The target was a bacterial transcriptional repressor. Its binding site lay toward the C-terminal end of the chain, where a helix runs beside an exposed β-strand edge.

Target sequence: MPTIEPVSTTEQSTDRLGDTGYRLTAPRRAVLEAIAGANRPFTIEELSDRLPNIGRATVFRTIKLLQELDIVCRVPLEDGGVRYERSRSGRHHHHLICSECGSVTEFSDPTLDEAIERSATAASFELDGHSAELYGRCPTCQRLP

Starting minibinder, 77 residues: MRRRRRRISRRFRFLLNIFVKELRLLLRELFGAEEVDYEYDEEDDTLTITVKVKNKNLKNGRWIYIKIKIRLRLKKQ

Structure prediction before any mutation:
């Protein structure tokens, strides 16, 4: 007779991921599996091409949800383009982007993240998210003239 | 179109300047920032900070360009 009060179950289930994070529909699972197989950052178009049975709008909405859940990171490029990649820590990541070849390396800096949040709070701002992208030349491009 | 300044608030501007000043100090400490520009977009509620630095961990003279985007709102009174 394992009866549990509904109130505690409701409180427990909503706190971490939002209500939609646990509904793993068949389209959402397909997107997750395609992302797990991606070896480099991808565009919505590239991902959608790998999922011919799923509409482009559904892929886009799924990526936005995964971004809100920190499962996927948005990687803006210097030219205005946007790519996405799987978040490795399940946390906010920052990116090193080669300005010449476009290669992307993850980095994280908890000190930077904490300082941004403390500074925003001290200045009476609510922080709704942040990203940092660092642009430079990767080791490969640095060896070229 | 051209971005518009926030019409509401000397207070917002004052607090944003404090925040940006603190971020400049942080970025100088963490990355050796030489140039720091910022722009606030009222339509997106997004502060964009653009930083030009020399990369101290690579061969001399190589600079890194950092772009930080922060979505923020002023707390309601």
């Amino acid at each position: 007779m394992p009866t549990i009060e509904p109130v505690s179950t409701t409180e427990q289930s909503t706190d971490r991921l939002g209500d939609t994070g646990y509904r793993l529909t068949a389209p959402r699972r397909a997107v997750l599996e395609a992302i797990a197989g991606a070896n480099r950052p991808f565009t919505i178009e590239e991902l959608s091409d790998r999922l011919p049975n799923i509409g482009r709008a559904t892929v886009f909405r799924t990526i936005k949800l995964l971004q809100e859940l920190d499962i996927v990171c948005r990687v803006p490029l210097e030219d205005g383009g946007v790519r996405y990649e799987r978040s490795r820590s399940g946390r906010h990541h920052h990116h090193l982007i080669c300005s010449e070849c476009g290669s992307v390396t993850e980095f994280s800096d908890p000190t930077l993240d904490e300082a941004i949040e403390r500074s925003a709070t001290a200045a009476s701002f609510e922080l709704d998210g942040h990203s940092a992208e660092l642009y430079g030349r990767c080791p490969t491009c640095q060896r070229l003239p | 179109m051209r971005r518009r300044r926030r019409r509401i608030s000397r207070r917002f501007r004052f607090l944003l300047n404090i925040f940006v000043k603190e971020l400049r100090l942080l970025l100088r400490e963490l990355f050796g920032a030489e140039e720091v520009d910022y722009e606030y977009d009222e339509e997106d509620d997004t502060l964009t900070i653009t930083v030009k630095v020399k990369n101290k961990n690579l061969k001399n003279g190589r600079w890194i360009y950092i772009k930080i985007k922060i979505r923020l709102r002023l707390k309601k009174q």

The binder's fourth strand paired with the target's backbone from S124 to Y135, while its first helix lay over the target's L112, I116, S119 and F125. All structures and outcomes here were computed, and none was measured. Each variant was compared with the parent sequence, the best design up to that point, and its mutations were kept only if it improved on that parent.

The first variant combined K69R and I70M in the pairing strand and was superior by the score. R69 kept the backbone hydrogen bond to target S131 and added a salt bridge to target E133. Where I70 had touched target H130, the longer, flexible methionine also reached target I116 and L127. Better charge pairing or fuller packing could have helped, but the two arrived together. Both mutations entered the parent sequence.

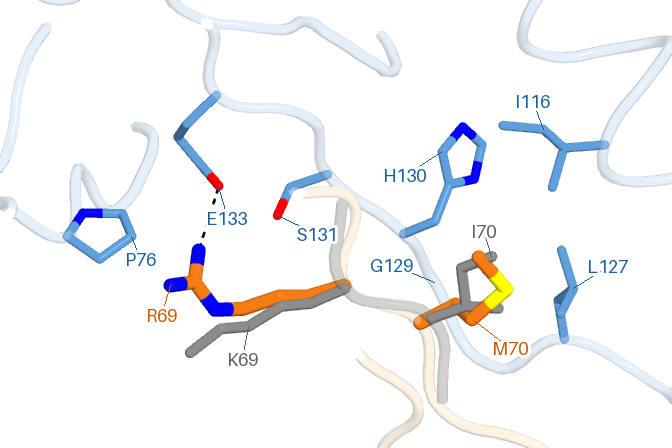
K69R and I70M near target I116, L127, H130, S131 and E133, with old side chains in gray, new ones in orange and target residues in blue. These views use one predicted model apiece and draw its polar contacts as dashes; only those that persist from model to model count as bonds in the text.

F12L, L16S and E22R, all in the first helix, gave a variant expected to be a weaker binder. F12 had rested against target F125 and L16 had grazed it, but neither replacement held a steady contact. R22 settled against target S119 and A122, more than the glutamate had managed. Losing nonpolar cover over the target's aromatic ring is a plausible cause, though no mutation was tested alone.

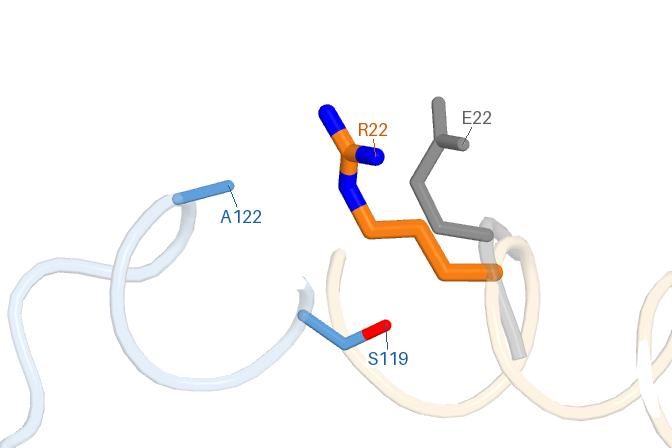
E22R beside target S119 and A122.

With I66M alone, the design was superior by the score. Methionine lay against target L134 just as isoleucine had, so the local contact did not explain the gain. Elsewhere, binder L58 picked up target L96 and F107, and binder N60 met target P139. The unbranched side chain may have let this end of the binder settle more closely. M66 was carried forward.

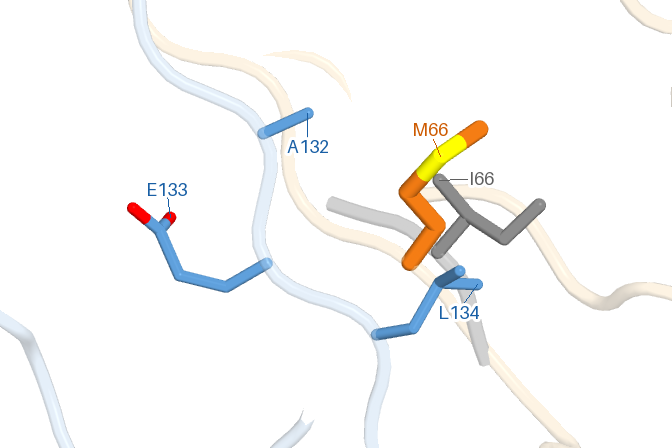
I66M with target A132, E133 and L134.

Pairing L26R in the helix with K59Q in a loop left the score about level. R26 kept the leucine's contact with target A115 and hydrogen-bonded to target S119, but brought its positive charge near target R118. Q59 stayed against target L96 and added a hydrogen bond to the backbone of target E106. Repulsion and some lost packing elsewhere may have offset the new bonds.

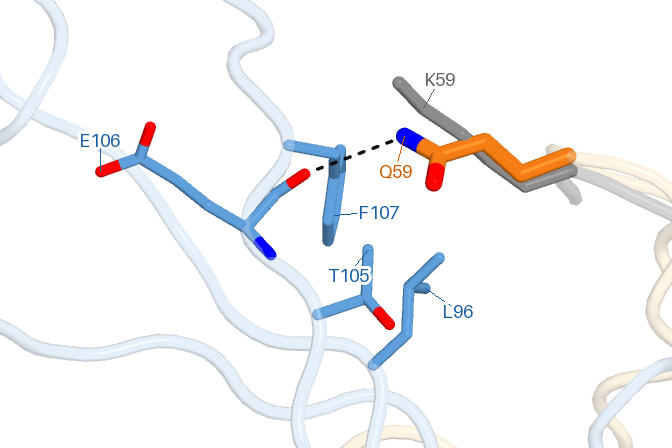
K59Q among target L96, T105, E106 and F107.

K59Q, I64M and L74M together were expected to bind about as well as the parent sequence. Q59 again bonded to the backbone of target E106. Position 64 held target Y135 through its own backbone, which methionine could do equally well, and M74 took over the leucine's contact with target F125. Binder R73 lost its salt bridge to target D128.

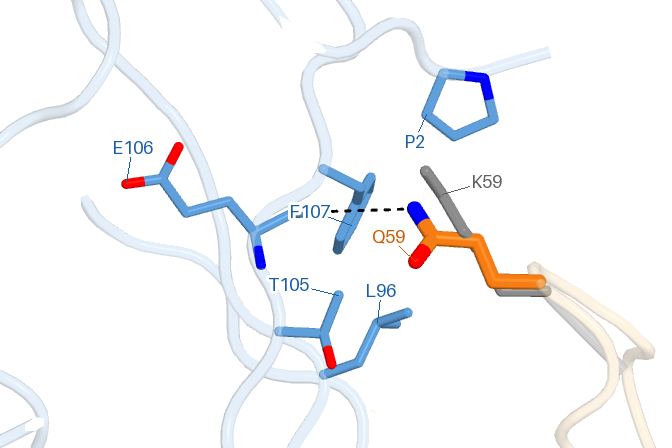
K59Q with target L96, E106 and F107.

The helix mutations L15R and F31Y made no appreciable difference to the score. R15 still lay on target F125, as arginine's long aliphatic stem allows, and also reached target S124. Y31 preserved the ring contact with target L112, while its hydroxyl bonded to target D109. Against these additions, binder R71 lost its backbone bond to target G129.

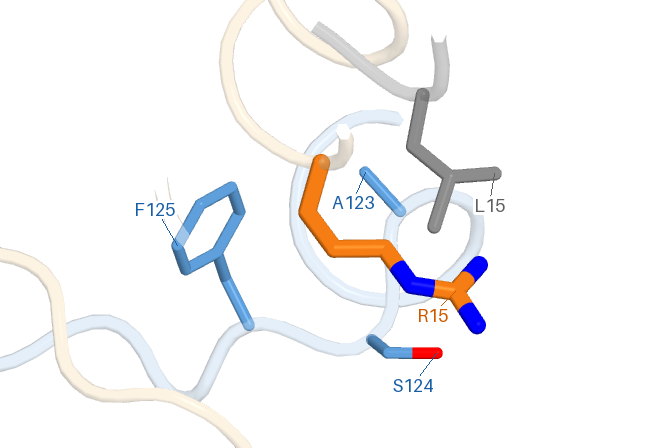
L15R next to target A123, S124 and F125.

Predicted binding also held steady with R62K and Y65K. Both strand positions kept their backbone hydrogen bonds, to target R137 and Y135 respectively, and K62 touched target Q142. K65 replaced the tyrosine's hydrogen bond to target E78 with a salt bridge, apparently an even exchange beside this acidic residue.

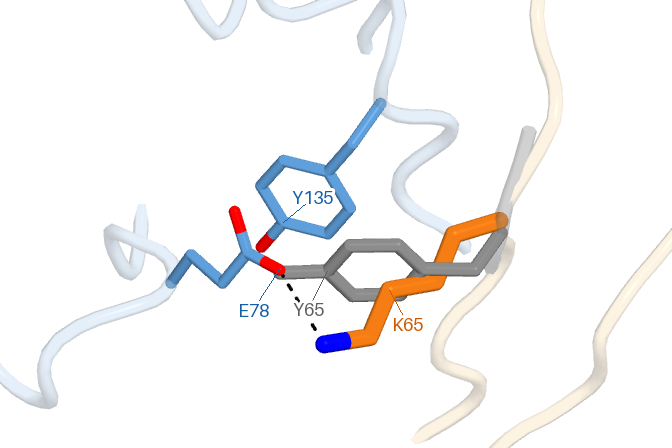
Y65K with target E78 and Y135.

A variant carrying F19I, R69N and K75A was on a par with the parent sequence by the score. I19 covered the same patch as phenylalanine: target S119, A120, A123 and F125. N69 gave up the salt bridge to target E133 but hydrogen-bonded to it and to target S131, and it removed a positive charge from near target R74. A75 shed the lysine's packing while retaining the backbone bond to target S124. None of the three larger side chains appeared indispensable.

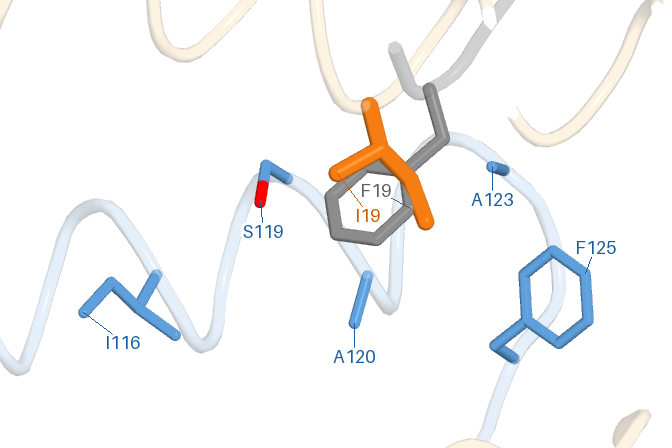
F19I against target S119, A120, A123 and F125.

Combining F31Y, K59Q and L74M produced no real change in expected affinity. Y31 bonded to target D109, Q59 bonded to the backbone of target E106, and M74 remained on target F125. Added hydrogen bonds need not pay, perhaps because exposed polar groups must give up water to form them.

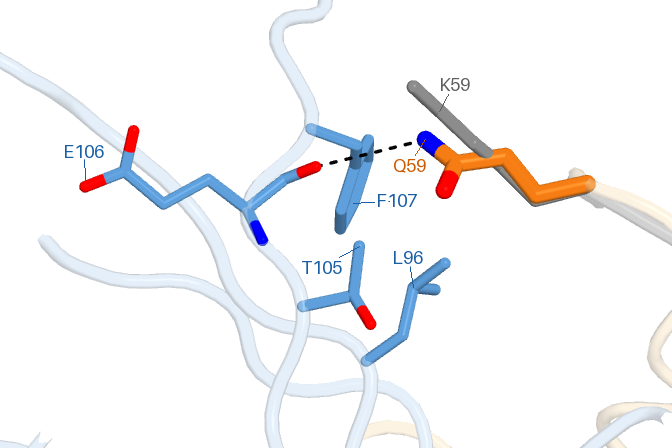
K59Q near target L96, T105 and E106.

L15N with M70L was neither superior nor inferior by the score. N15 maintained the contact with target F125 and added target A123. L70 touched target L127 and H130 but no longer reached target I116. The methionine's extra reach therefore seemed dispensable, at least in this combination.

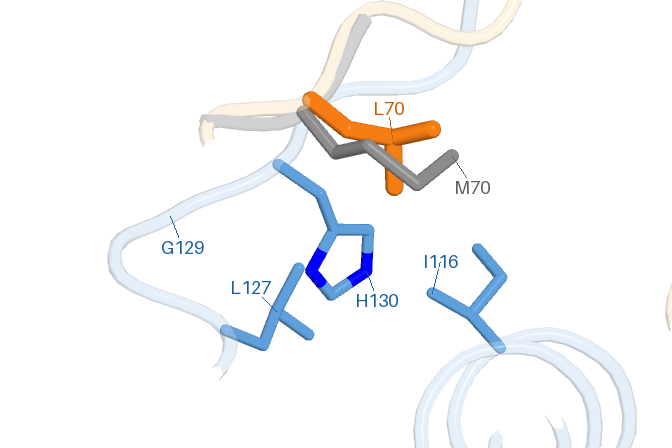
M70L among target I116, L127 and H130.

For L30A and R69K, the prediction was again essentially unchanged. Alanine lost the leucine's contact with target L112 and only brushed target T111, although binder M66 now met L112. K69 kept its backbone bond to target S131 without the salt bridge to target E133. This argues against crediting that bridge alone for the first variant's gain.

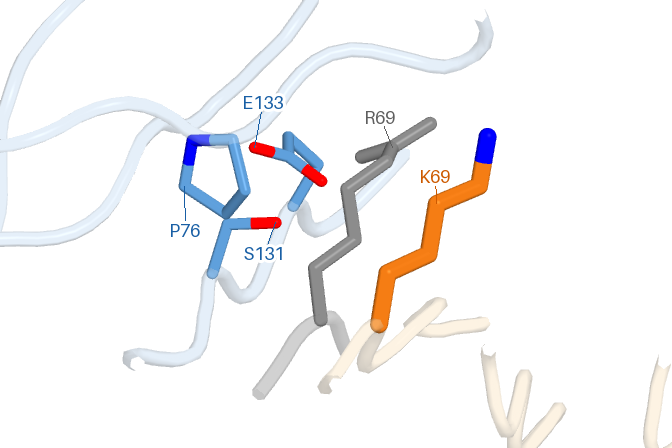
R69K with target P76, S131 and E133.

R73H and Q77T yielded a comparable score. H73 lost the arginine's salt bridges to target E126 and D128 but kept the backbone bond to E126. At the binder's C-terminus, neither Q77 nor T77 made lasting contact. Strand pairing seemed to matter more here than complementary charge.

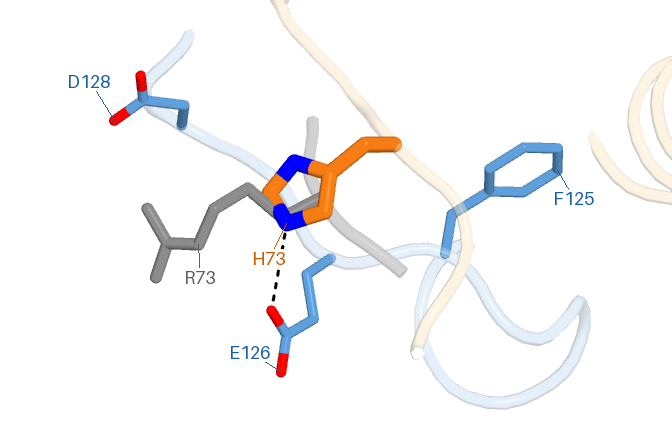
R73H beside target F125, E126 and D128.

On its own, K67I was expected to leave binding much as it was. Isoleucine, a β-branched residue well suited to strands, preserved both the backbone bond to target E133 and the packing against target Y135. Binder R69 and R73 lost salt bridges to target E133 and E126, with no evident penalty.

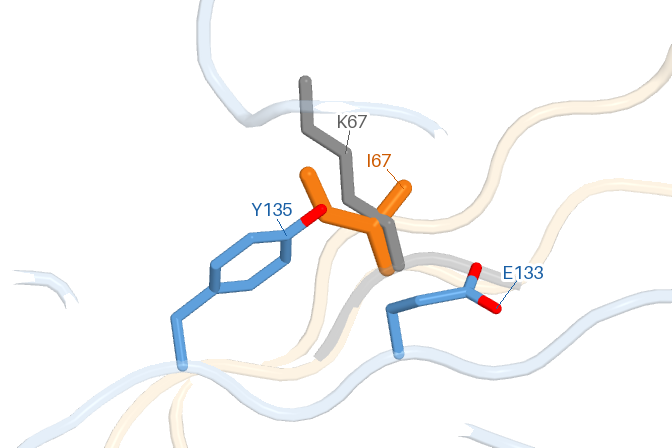
K67I with target E133 and Y135.

The single mutation L58I, in the binder's third strand, also scored like the parent sequence. Both isomers nestled against target L96 and F107, suggesting that this nonpolar patch accepted either branching pattern.

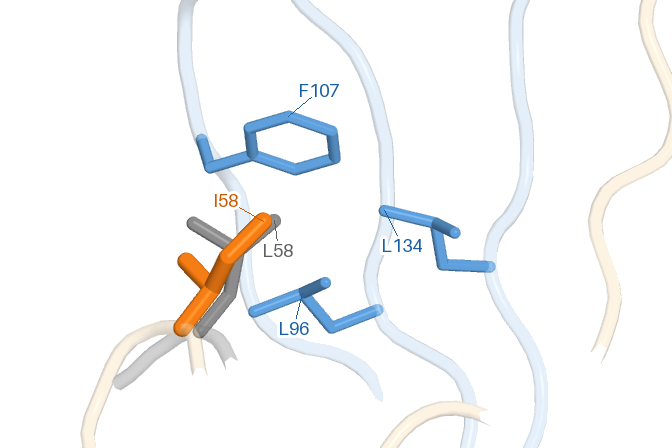
L58I near target L96, F107 and L134.

Introducing L27A and F31L hardly moved the score. L27 had only skimmed target L112 and alanine made no stable contact, while L31 touched that residue more lightly than phenylalanine had. Binder M66 gained contacts with target L112 and A132, possibly compensating for the smaller helix side chains.

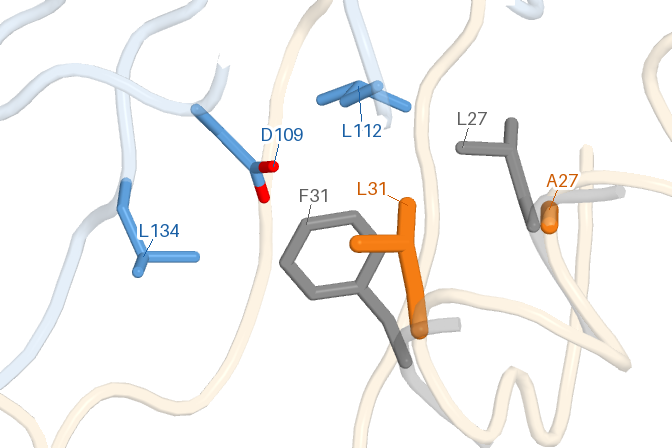
F31L and L27A with target D109, L112 and L134.

L15R by itself was predicted to bind no more strongly or weakly than the parent sequence. Arginine again kept the leucine's contact with target F125 and extended to target S124, while nearby helix contacts were both gained and lost. Taken with the asparagine variant, this suggested that position 15 tolerated polar side chains.

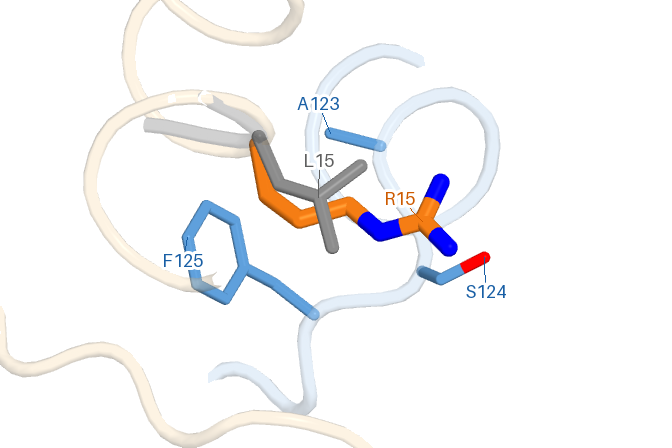
L15R with target A123, S124 and F125.

F19L, L26R and F31Y together gave a variant expected to be a stronger binder. L19 stayed on target S119, A120 and F125 but released target A123, which binder I18 now touched. Binder L16 and E22 also gained packing, on target F125 and S119. R26 hydrogen-bonded to target S119 and Y31 to target D109, each retaining its earlier packing.

The smaller leucine may have let the helix reseat so that those polar contacts became worthwhile. Yet R26 and Y31 had brought no gain in earlier combinations, and F19L was never tried alone, so the credit belongs to the set. All three joined the parent sequence.

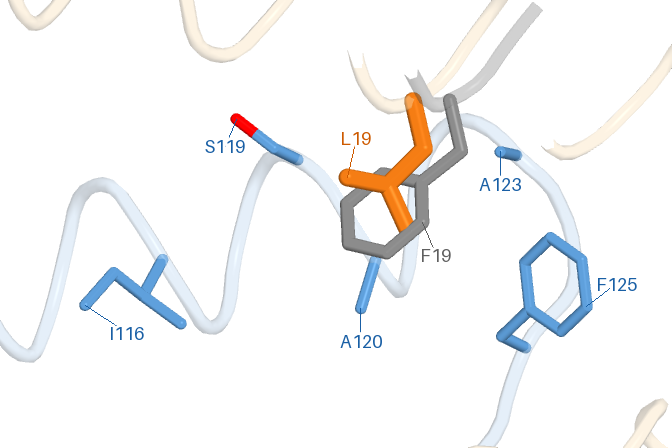
F19L among target I116, S119, A120, A123 and F125.

The variant with L23K, L58F and M66R was inferior by the score. L23 had sat against target I116 and S119, whereas lysine found no stable partner. F58 kept target L96 and F107 and added L134. R66 left target L134 for a salt bridge with target E78 and a hydrogen bond to target S99. The binder shifted, and its L16 and L19 came off target F125. Putting charges into two nonpolar contacts probably cost more than the new bonds returned.

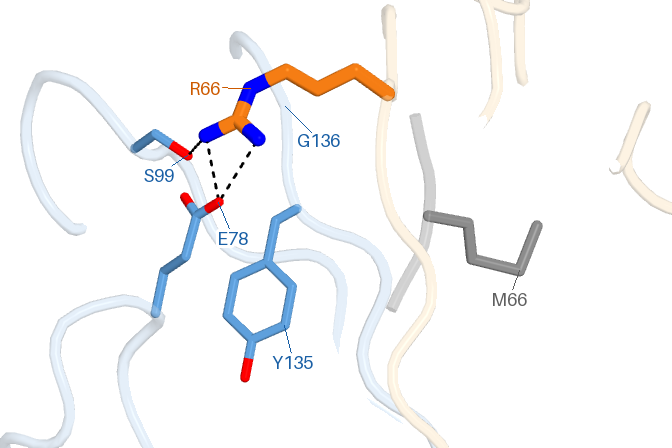
M66R with target E78, S99 and Y135, the old binder laid onto the new pose.

I68A with L74I was expected to be a much weaker binder. I68 had packed against target I116, but alanine only grazed target E133 and L134. I74 still touched target F125, as leucine and methionine had. The binder moved, and its L58 lost target L96 and F107. A cavity left at position 68 is the likelier explanation, although a contribution from the branching of I74 cannot be excluded.

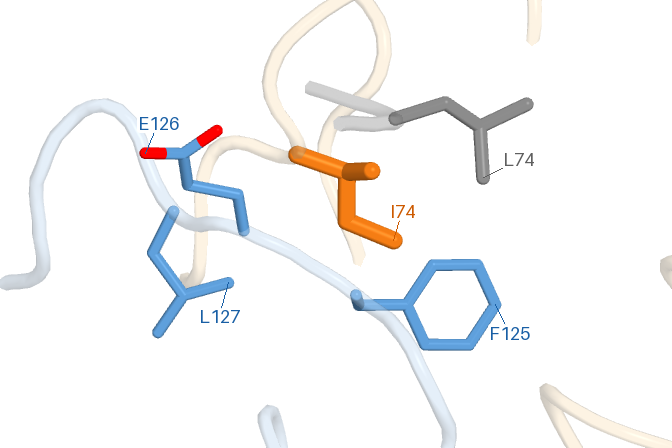
L74I with target F125, E126 and L127, the old binder laid onto the new pose.

The best design overall carried F19L, L26R, F31Y, I66M, K69R and I70M. It was far superior to the starting minibinder by the score, and its interface was predicted with confidence.

Final sequence: MRRRRRRISRRFRFLLNILVKELRLRLRELYGAEEVDYEYDEEDDTLTITVKVKNKNLKNGRWIYMKIRMRLRLKKQ

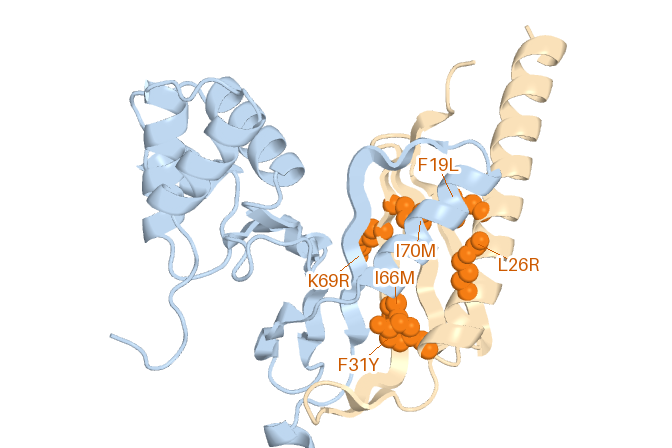
The whole final complex, with the target in pale blue, the binder in pale orange and side chains that differ from the start as orange spheres.

Against this target, the predictions favor a binder strand, spanning positions 62 to 75, that pairs its backbone along the target's edge from R137 to S124. The side chains facing the target's nonpolar surface should be hydrophobic and substantial: methionine at 66 against target L134, isoleucine at 68 against target I116, methionine or leucine at 70 near target L127, and leucine at 72 and leucine or methionine at 74 against target F125. The alternating positions from 65 to 75 accepted varied side chains, and their salt bridges appeared optional.

On the binder's helix, the predictions favor F12 and L16 over target F125, leucine at 23 against target I116, and the combination of L19 with R26 and Y31, whose polar tips bond to target S119 and D109. Leucine or isoleucine at 58 suits target L96 and F107. The changes to avoid, each seen only in combination, are stripping nonpolar cover from target F125, placing charges at binder positions 23 and 66, and shrinking position 68 to alanine, at least alongside isoleucine at 74.